Q: What are the starting sequences, and how does the design sit?

The target, acyl carrier protein from Thermoflexibacter ruber: MEQILKEFQKVLTQNFFVKPDAVGYTKSFYEDLKLSESEFVAMIAHTENAFHIQIADNEIPKIRRVRDIVKYINQSQMQ

The starting design, an 87-residue minibinder: MKRRTRSRKVRKILAPITKLAFKYPKGGELFSKAADIVLAAASGEASKYSLSEKKEVLKELQSFRDEHPGDSEMLSIIIDAVKEAIK

Modelled complex:
């Protein structure tokens, strides 16, 4: 979990104007990180590329906070 | 969020847009508008942007690609997506 969070923080800081120390486990993408809809969709794509996973379209509405994407990554990699 | 705005096709277009906006902040307004045009087309709101607005963005993207040959592949993805939004 902690290693996945650190790698996800890199994805955000390398592709968005988001400070590394602002990307906390409980932060929401829209309300706290202030991502636009297009940035959120791009964030999903960057995550898929970085972790070599696919996030199903129907799972995306469930991803609101950093912890939600980290849990999804962890579950997908434990296959 | 509308289902088509989060589709895999749209994700593959928006990822290079944000990467280029990060790499070239001077182009950020252009890339932001390109992303909005693509998203509007995907959400069924293509009429939000006029044909002349879309063609202006396309022309600016093509000029940007000419000035940045090292990013031609990523810019071509975006250019093709804006062309599709015009059709």
């Amino acid at each position: 979990m902690e290693q996945i969070l650190k790698e996800f923080q890199k994805v955000l800081t390398q592709n968005f104007f988001v400070k590394p120390d602002a990307v906390g486990y409980t932060k929401s993408f829209y309300e706290d990180l202030k991502l636009s809809e297009s940035e959120f969709v791009a964030m999903i794509a960057h995550t898929e590329n970085a972790f070599h996973i696919q996030i199903a379209d129907n799972e995306i509405p469930k991803i609101r906070r950093v912890r939600d994407i980290v849990k999804y990554i962890n579950q997908s990699q434990m296959q | 969020m509308k289902r088509r705005t989060r589709s895999r096709k749209v994700r593959k277009i928006l990822a290079p847009i944000t990467k280029l906006a990060f790499k070239y902040p001077k182009g950020g307004e252009l890339f932001s508008k390109a992303a909005d045009i693509v998203l509007a087309a995907a959400s069924g709101e293509a009429s939000k942007y006029s044909l002349s607005e879309k063609k202006e963005v396309l022309k600016e993207l093509q000029s940007f690609r000419d000035e940045h040959p090292g990013d031609s592949e990523m810019l071509s993805i975006i250019i093709d997506a804006v062309k599709e939004a015009i059709k």

A: The binder lays its first helix across the target's helical stretch from Glu37 to Glu48, reaching the target's Phe16 and Phe17 at one end and Asp57 at the other. Its opening loop and second helix add contacts alongside. All structures and binding effects here come from computation, not measurement.

Q: In the first trial, L14A shortens a binder leucine that rests against the target's Ser38, Val41 and Ala42. What does it do to binding?

A: It weakens predicted binding, and no reliable pose emerges. Alanine probably cannot reach the small hydrophobic patch that leucine covers.

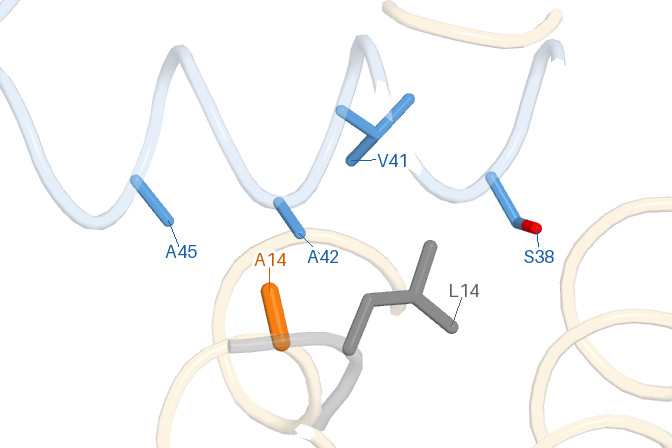
L14A beside the target's Ser38, Val41 and Ala42, with the old side chain gray, the new one orange and target residues blue. The close-ups each come from a single predicted structure, whose polar contacts are dashed; the text goes by what most predictions agree on, which may be fewer bonds.

Q: The binder's Val10 grazes the target's Val41. Its Arg11 lies along the target's Val41, Ile44, Ala45 and Glu48, forms salt bridges with Glu48 and Asp57, and hydrogen-bonds to the Ile55 backbone. Would binding be better or worse after V10W and R11H?

A: Worse, the prediction suggests, with the binder's placement uncertain. Histidine is shorter than arginine and mostly uncharged, so it is unlikely to keep the salt bridges, though the bulky tryptophan may contribute.

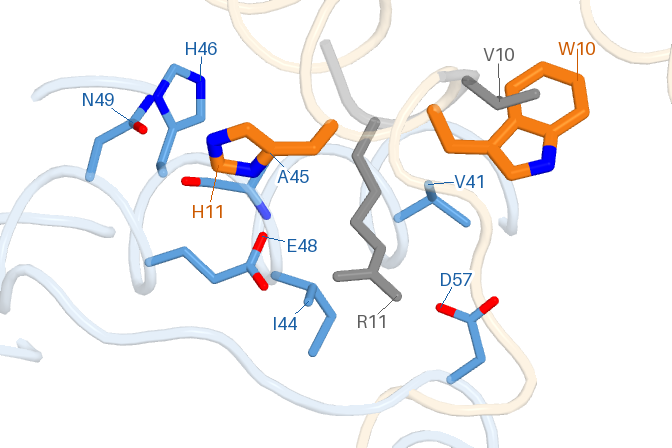
R11H and V10W laid onto the earlier pose, near the target's Val41, Glu48 and Asp57.

Q: L14Q revisits that binder leucine, while L39P replaces one touching the target's Glu37 and Ser38. Is this version a better binder?

A: No, it is predicted to be poorer and has no dependable pose. Glutamine brings a polar amide to a hydrophobic patch, and proline may disrupt the binder's second helix. Either could be responsible.

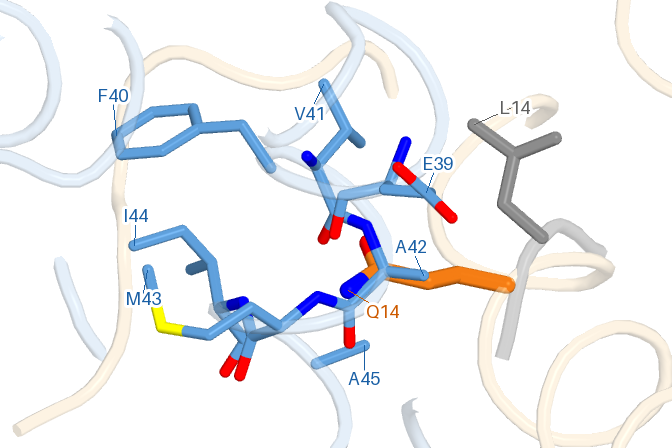
L14Q laid onto the earlier pose, near the target's Val41, Ala42 and Ala45.

Q: How does V10L alone, at the binder position grazing the target's Val41, affect the bound state?

A: The modelled bound state is essentially unaltered. Leucine also just brushes Val41, and the binder's Arg6 loses its hydrogen bond to the target's Asp57 backbone. The extra carbon seems to find little to cover, so the starting design stays.

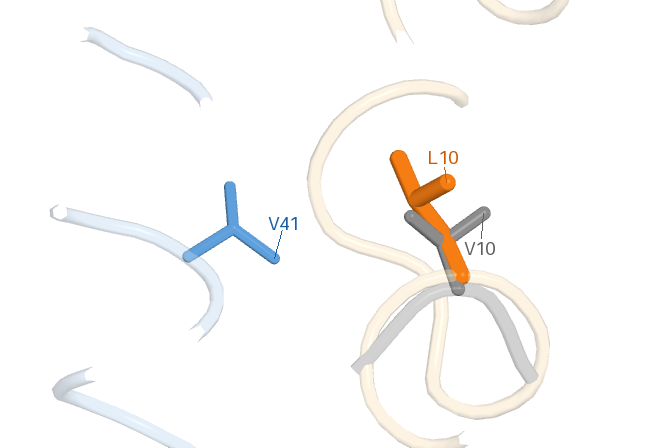
V10L beside the target's Val41.

Q: T5S changes a binder threonine hydrogen-bonded to the target's Glu37, and R11M replaces the salt-bridging arginine. How would they change engagement with the target?

A: They weaken predicted engagement, leaving the pose unresolved. Serine retains a hydroxyl, whereas methionine mimics arginine's greasy stem without its charged tip. The lost charge is the likelier cause, though this pair cannot prove it.

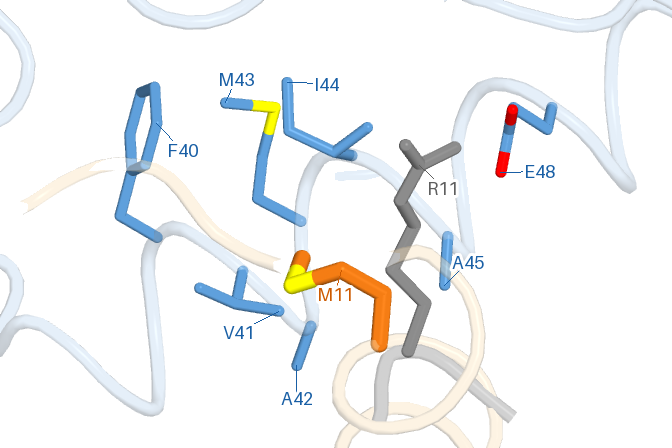
R11M laid onto the earlier pose, near the target's Val41, Ile44 and Glu48.

Q: R11I changes the same arginine, and A35T changes a binder alanine in slight contact with the target's Ser38. What do they do to binding?

A: Binding is expected to weaken, and again no trustworthy pose appears. Isoleucine cannot pair with the target's acidic residues, which may explain it, but the threonine's share is unknown.

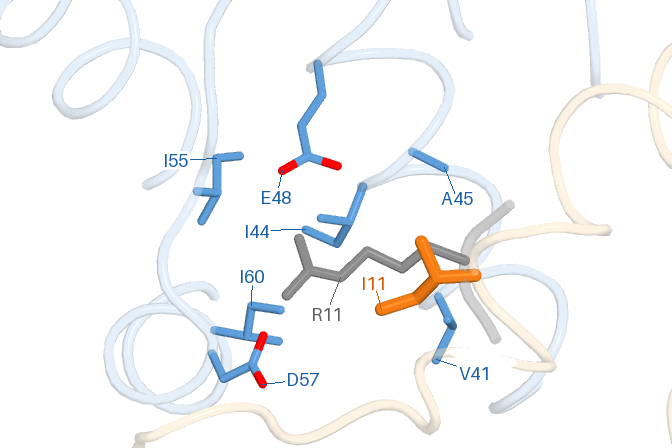
R11I laid onto the earlier pose, near the target's Ile44, Glu48 and Asp57.

Q: The binder's Ala15 hydrogen-bonds through its backbone to the target's His46. Its Thr18 also bonds to His46 and nestles against the target's Phe16 and Ala42. Better or worse after A15S and T18N?

A: Worse, as modelled, with no clear placement. Threonine offers a hydroxyl for bonding and a methyl for packing, a combination asparagine lacks. Serine also favors a helix less than alanine, so both may matter.

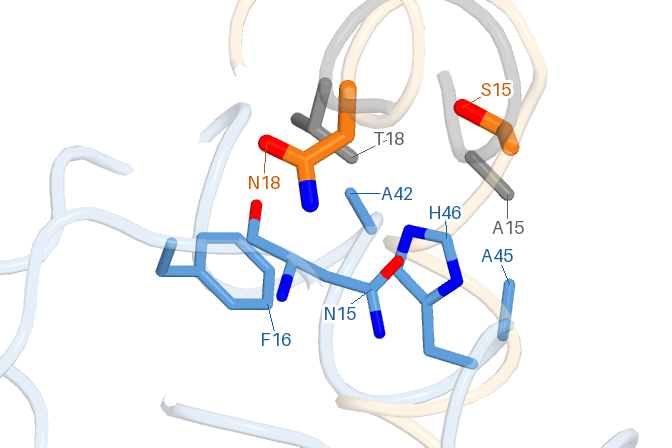
T18N and A15S laid onto the earlier pose, near the target's Phe16, Ala42 and His46.

Q: The binder's Phe22 sits against the target's Gln14, Asn15, Phe16 and Phe17, while its Met74 has no consistent target contact. Does F22V with M74K make a better binder?

A: Yes, it is predicted to be better and becomes the best design so far. Val22 touches the same residues, and Lys74 stays off the interface. A compact hydrophobic group may suit this spot, but the unchanged contacts do not reveal which substitution helps.

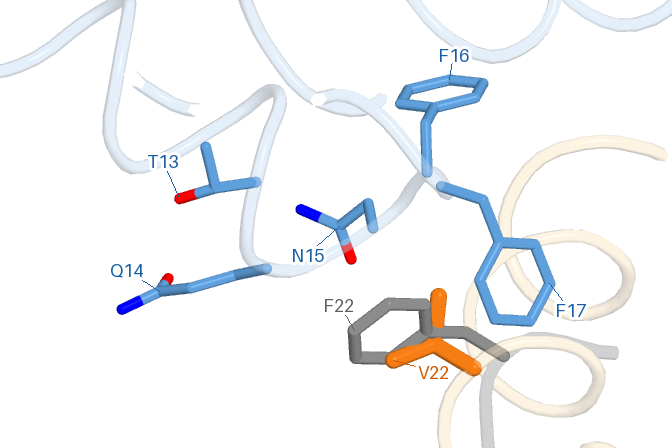
F22V beside the target's Gln14, Asn15, Phe16 and Phe17.

Q: Neither Lys12 nor Gly28 of the binder touches the target consistently. How do K12N and G28K affect the bound state?

A: The computed bound state is stabilised, and both carry forward. Asn12 brushes the target's Ala45, and Lys28 leans on the target's Phe17. The binder's Thr18 gains a hydrogen bond to the target's Asn15 backbone, while its Arg8 loses one to the Ile55 backbone. Lysine's long stem plausibly covers aromatic surface that glycine cannot, although credit belongs to the pair.

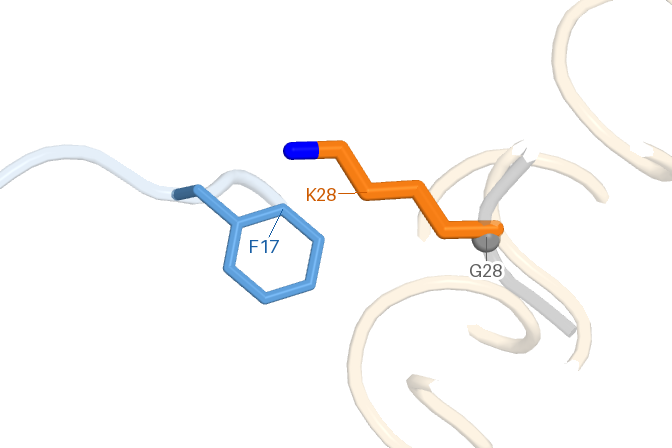
G28K beside the target's Phe17.

Q: The binder's Lys19 only skims the target's Asn15 and His46. How would K19A change engagement?

A: It strengthens predicted engagement and joins the best design so far. Alanine skims the same residues, and the binder's Thr18 now also meets the target's Glu39. Replacing a long, flexible side chain with a small, helix-favoring one may let the helix settle more snugly.

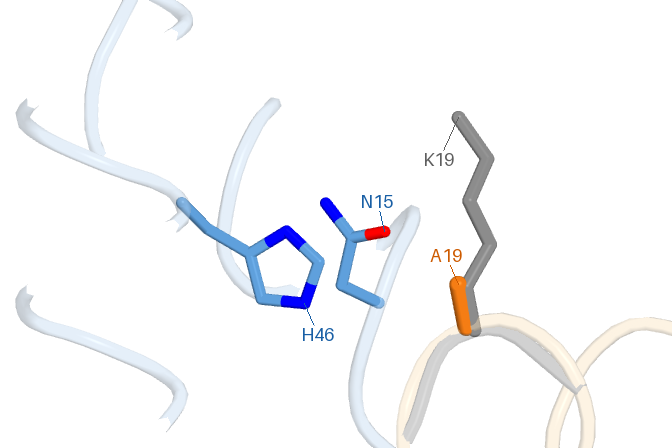
K19A beside the target's Asn15 and His46.

Q: The binder's Arg6 bonds to the target's Asp57 backbone and rests on Ile60 and Pro61, while its Ser76 makes no lasting target contact. What do R6Y and S76D do to binding?

A: They weaken predicted binding. Tyr6 hydrogen-bonds to the target's Glu37 and lies against Phe40, Val41 and Ile60, giving up Asp57 and Pro61. The binder's Arg11 also reaches Ile60, and Asp76 remains away from the target. These contacts do not clearly explain the decline, which could come from either substitution.

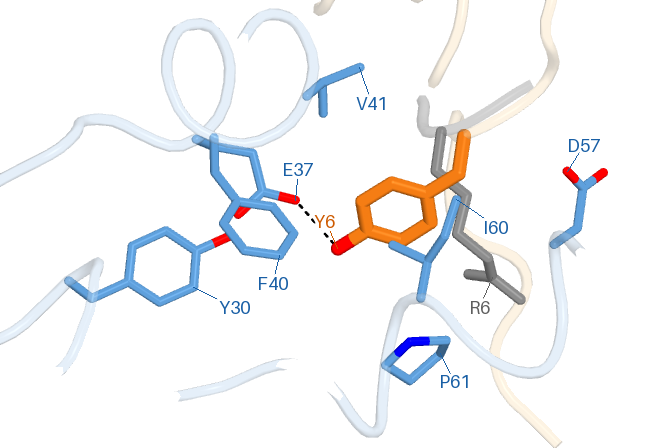
R6Y among the target's Glu37, Phe40, Val41, Ile60 and Pro61.

Q: The binder's Met1 lies against the target's Glu37 and Phe40, and its Leu39 against Glu37 and Ser38. Better or worse after M1N and L39N?

A: Much worse, by prediction. Asn1 loses steady contact, and Asn39 keeps only Ser38. The binder's Arg6 also leaves the target's Ile60, and its Thr18 leaves the target's Glu39. Short polar side chains probably cannot replace the hydrophobic cover here, though their separate effects are unknown.

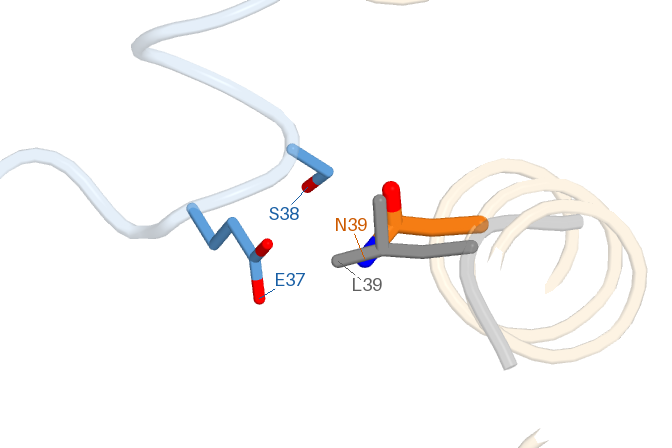
L39N beside the target's Glu37 and Ser38.

Q: R6Q replaces the binder arginine by the target's Asp57, Ile60 and Pro61, and R8W replaces one salt-bridged to the target's Glu48. Is this a better binder than the best design so far?

A: No, it is expected to be poorer. Gln6 has no stable contact, and Trp8 merely grazes Glu48. New hydrogen bonds join the binder's Asn12 and Asp36 to the target's Asn49 and Ser38, respectively, but apparently do not make up for the lost packing and salt bridge.

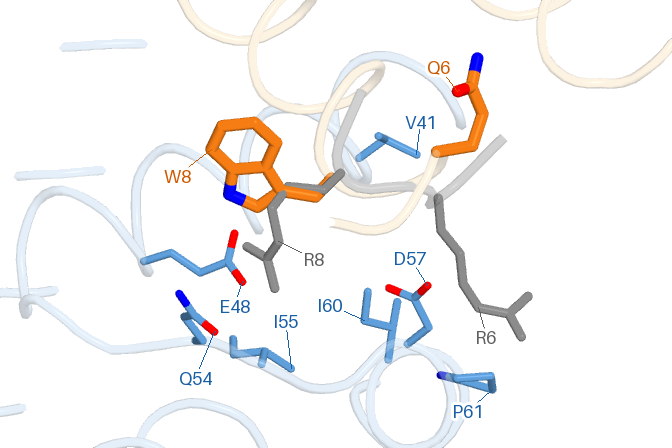
R8W and R6Q near the target's Glu48, Asp57, Ile60 and Pro61.

Q: The binder's Arg11 still spans the target's Val41, Ile44 and Ala45 and bonds to Glu48, Asp57 and the Ile55 backbone. How does R11V alone affect the bound state?

A: The predicted bound state is greatly destabilised, with no credible pose. This trial isolates the arginine. Valine has neither its reach nor its charge, and every earlier replacement also lacks that combination, which suggests that it anchors the interface.

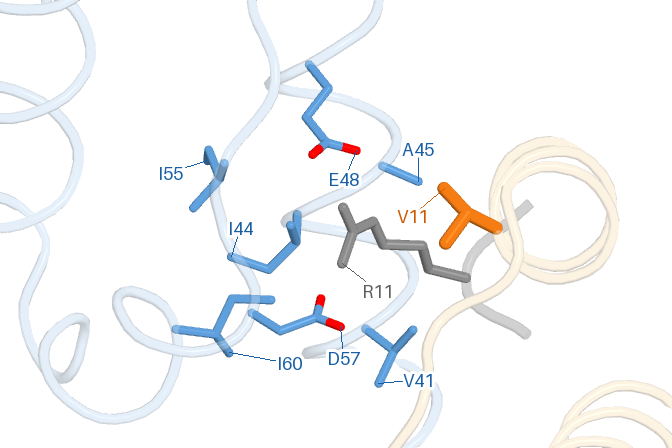
R11V near the target's Ile44, Glu48, Ile55 and Asp57.

Q: R11W puts a large ring at that position, and K28Y replaces the binder lysine resting on the target's Phe17. How would they change engagement?

A: Modelled engagement weakens sharply, and the pose is uncertain. Bulk seems no substitute for arginine's charged tip. That loss could account for the result, so little can be concluded about tyrosine.

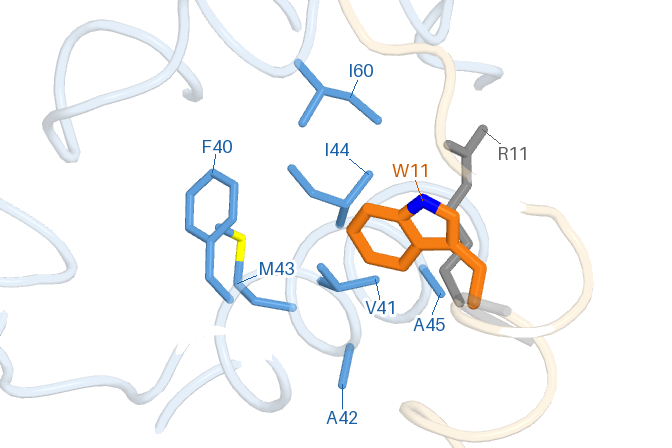
R11W laid onto the earlier pose, near the target's Val41, Ile44 and Ile60.

Q: The binder's Leu14 covers the target's Ser38, Val41 and Ala42, and its Val22 meets the target's Gln14 through Phe17. What do L14F and V22T do to binding?

A: They greatly weaken predicted binding. Phe14 keeps leucine's partners. Thr22 hydrogen-bonds to the backbone of the target's Asn15 and Phe16 but packs only against Asn15. The binder's Thr18 loses its bond to Asn15, and its Leu39 leaves the target's Ser38. The larger ring may shift the helix, or threonine may trade useful hydrophobic contact for less valuable polar bonds.

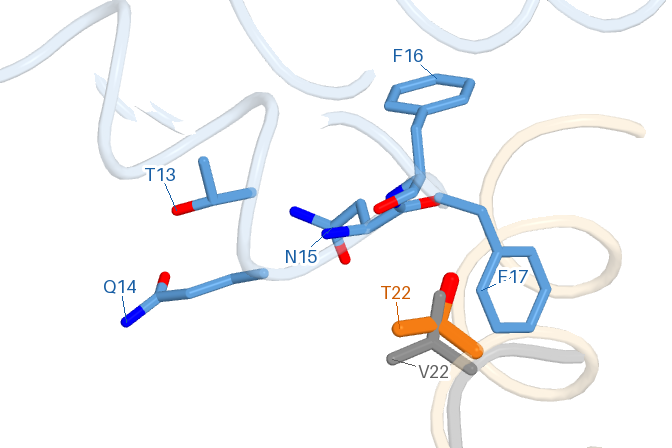
V22T beside the target's Asn15, Phe16 and Phe17.

Q: R6Y again replaces the binder arginine by the target's Asp57, Ile60 and Pro61, now with K48L at a binder loop position lacking steady target contact. Better or worse?

A: Better, in the prediction, and both are kept. Tyr6 lies across the target's Val41, Ile60 and Pro61, the binder's Arg11 gains Ile60, and Leu48 stays off the interface. The ring plausibly suits this hydrophobic patch. However, R6Y fares worse alongside S76D, where it sits differently, so the accompanying substitution seems to matter and tyrosine alone cannot take the credit.

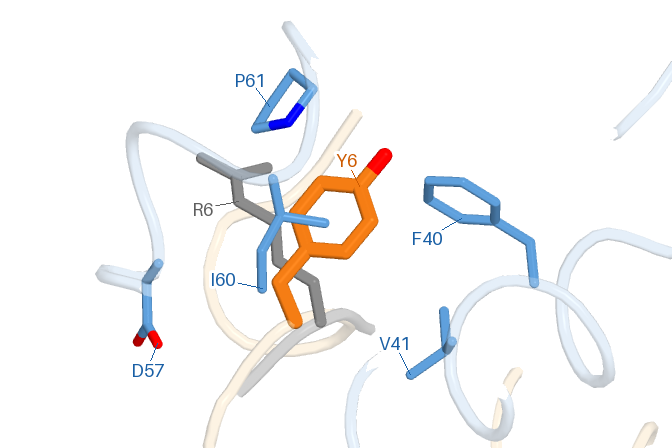
R6Y beside the target's Val41, Ile60 and Pro61.

Q: The binder's Ala41, in its second helix, has no regular target contact. Does A41G make a better binder?

A: No, it is predicted to be poorer. Glycine makes no steady contact either, and the binder's Met1 slips off the target's Glu37. Glycine may loosen the helix and disturb the interface indirectly.

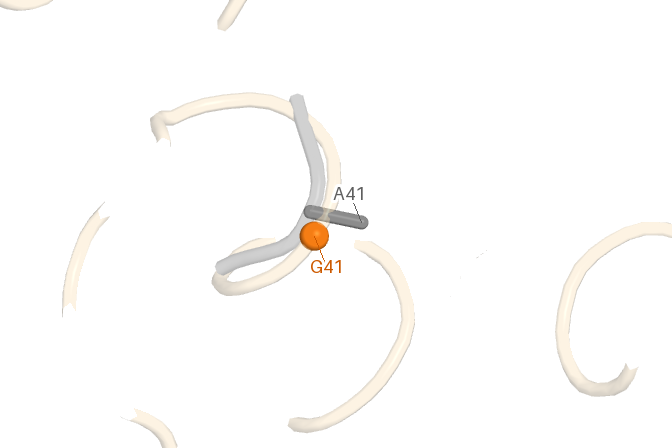
A41G, with no target residue close enough to be drawn.

Q: Which design is best overall?

A: The one carrying R6Y, K12N, K19A, F22V, G28K, K48L and M74K. It is predicted to bind far better than the start, with a confidently modelled interface.

Its sequence: MKRRTYSRKVRNILAPITALAVKYPKGKELFSKAADIVLAAASGEASLYSLSEKKEVLKELQSFRDEHPGDSEKLSIIIDAVKEAIK

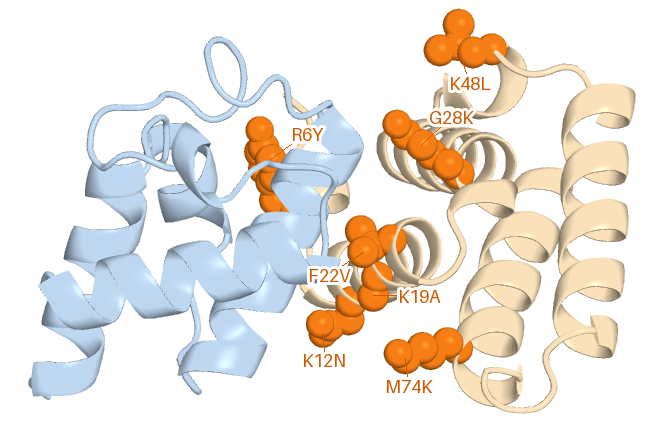
The final complex, with the target pale blue, the binder pale orange and side chains that differ from the start as orange spheres.

Q: What does this target want from a binder?

A: The predictions most clearly favor arginine at binder position 11, its stem crossing the target's Val41, Ile44 and Ala45 and its tip pairing with Glu48 and Asp57. They also favor leucine at binder position 14, over the target's Val41 and Ala42, and a small residue at binder position 19.

Support for the rest comes from paired substitutions. The favored binder has Arg8 by the target's Glu48, Ala15 and Thr18 at the target's His46, and Val22 and Lys28 against the target's Phe17. Its Met1 and Leu39 provide hydrophobic cover by the target's Glu37, and its Tyr6 can cover the target's Ile60 and Pro61, depending on context.

The predictions discourage replacing the binder's Arg11, shrinking its Leu14, swapping hydrophobic packing for short polar side chains, and putting glycine or proline into its second helix.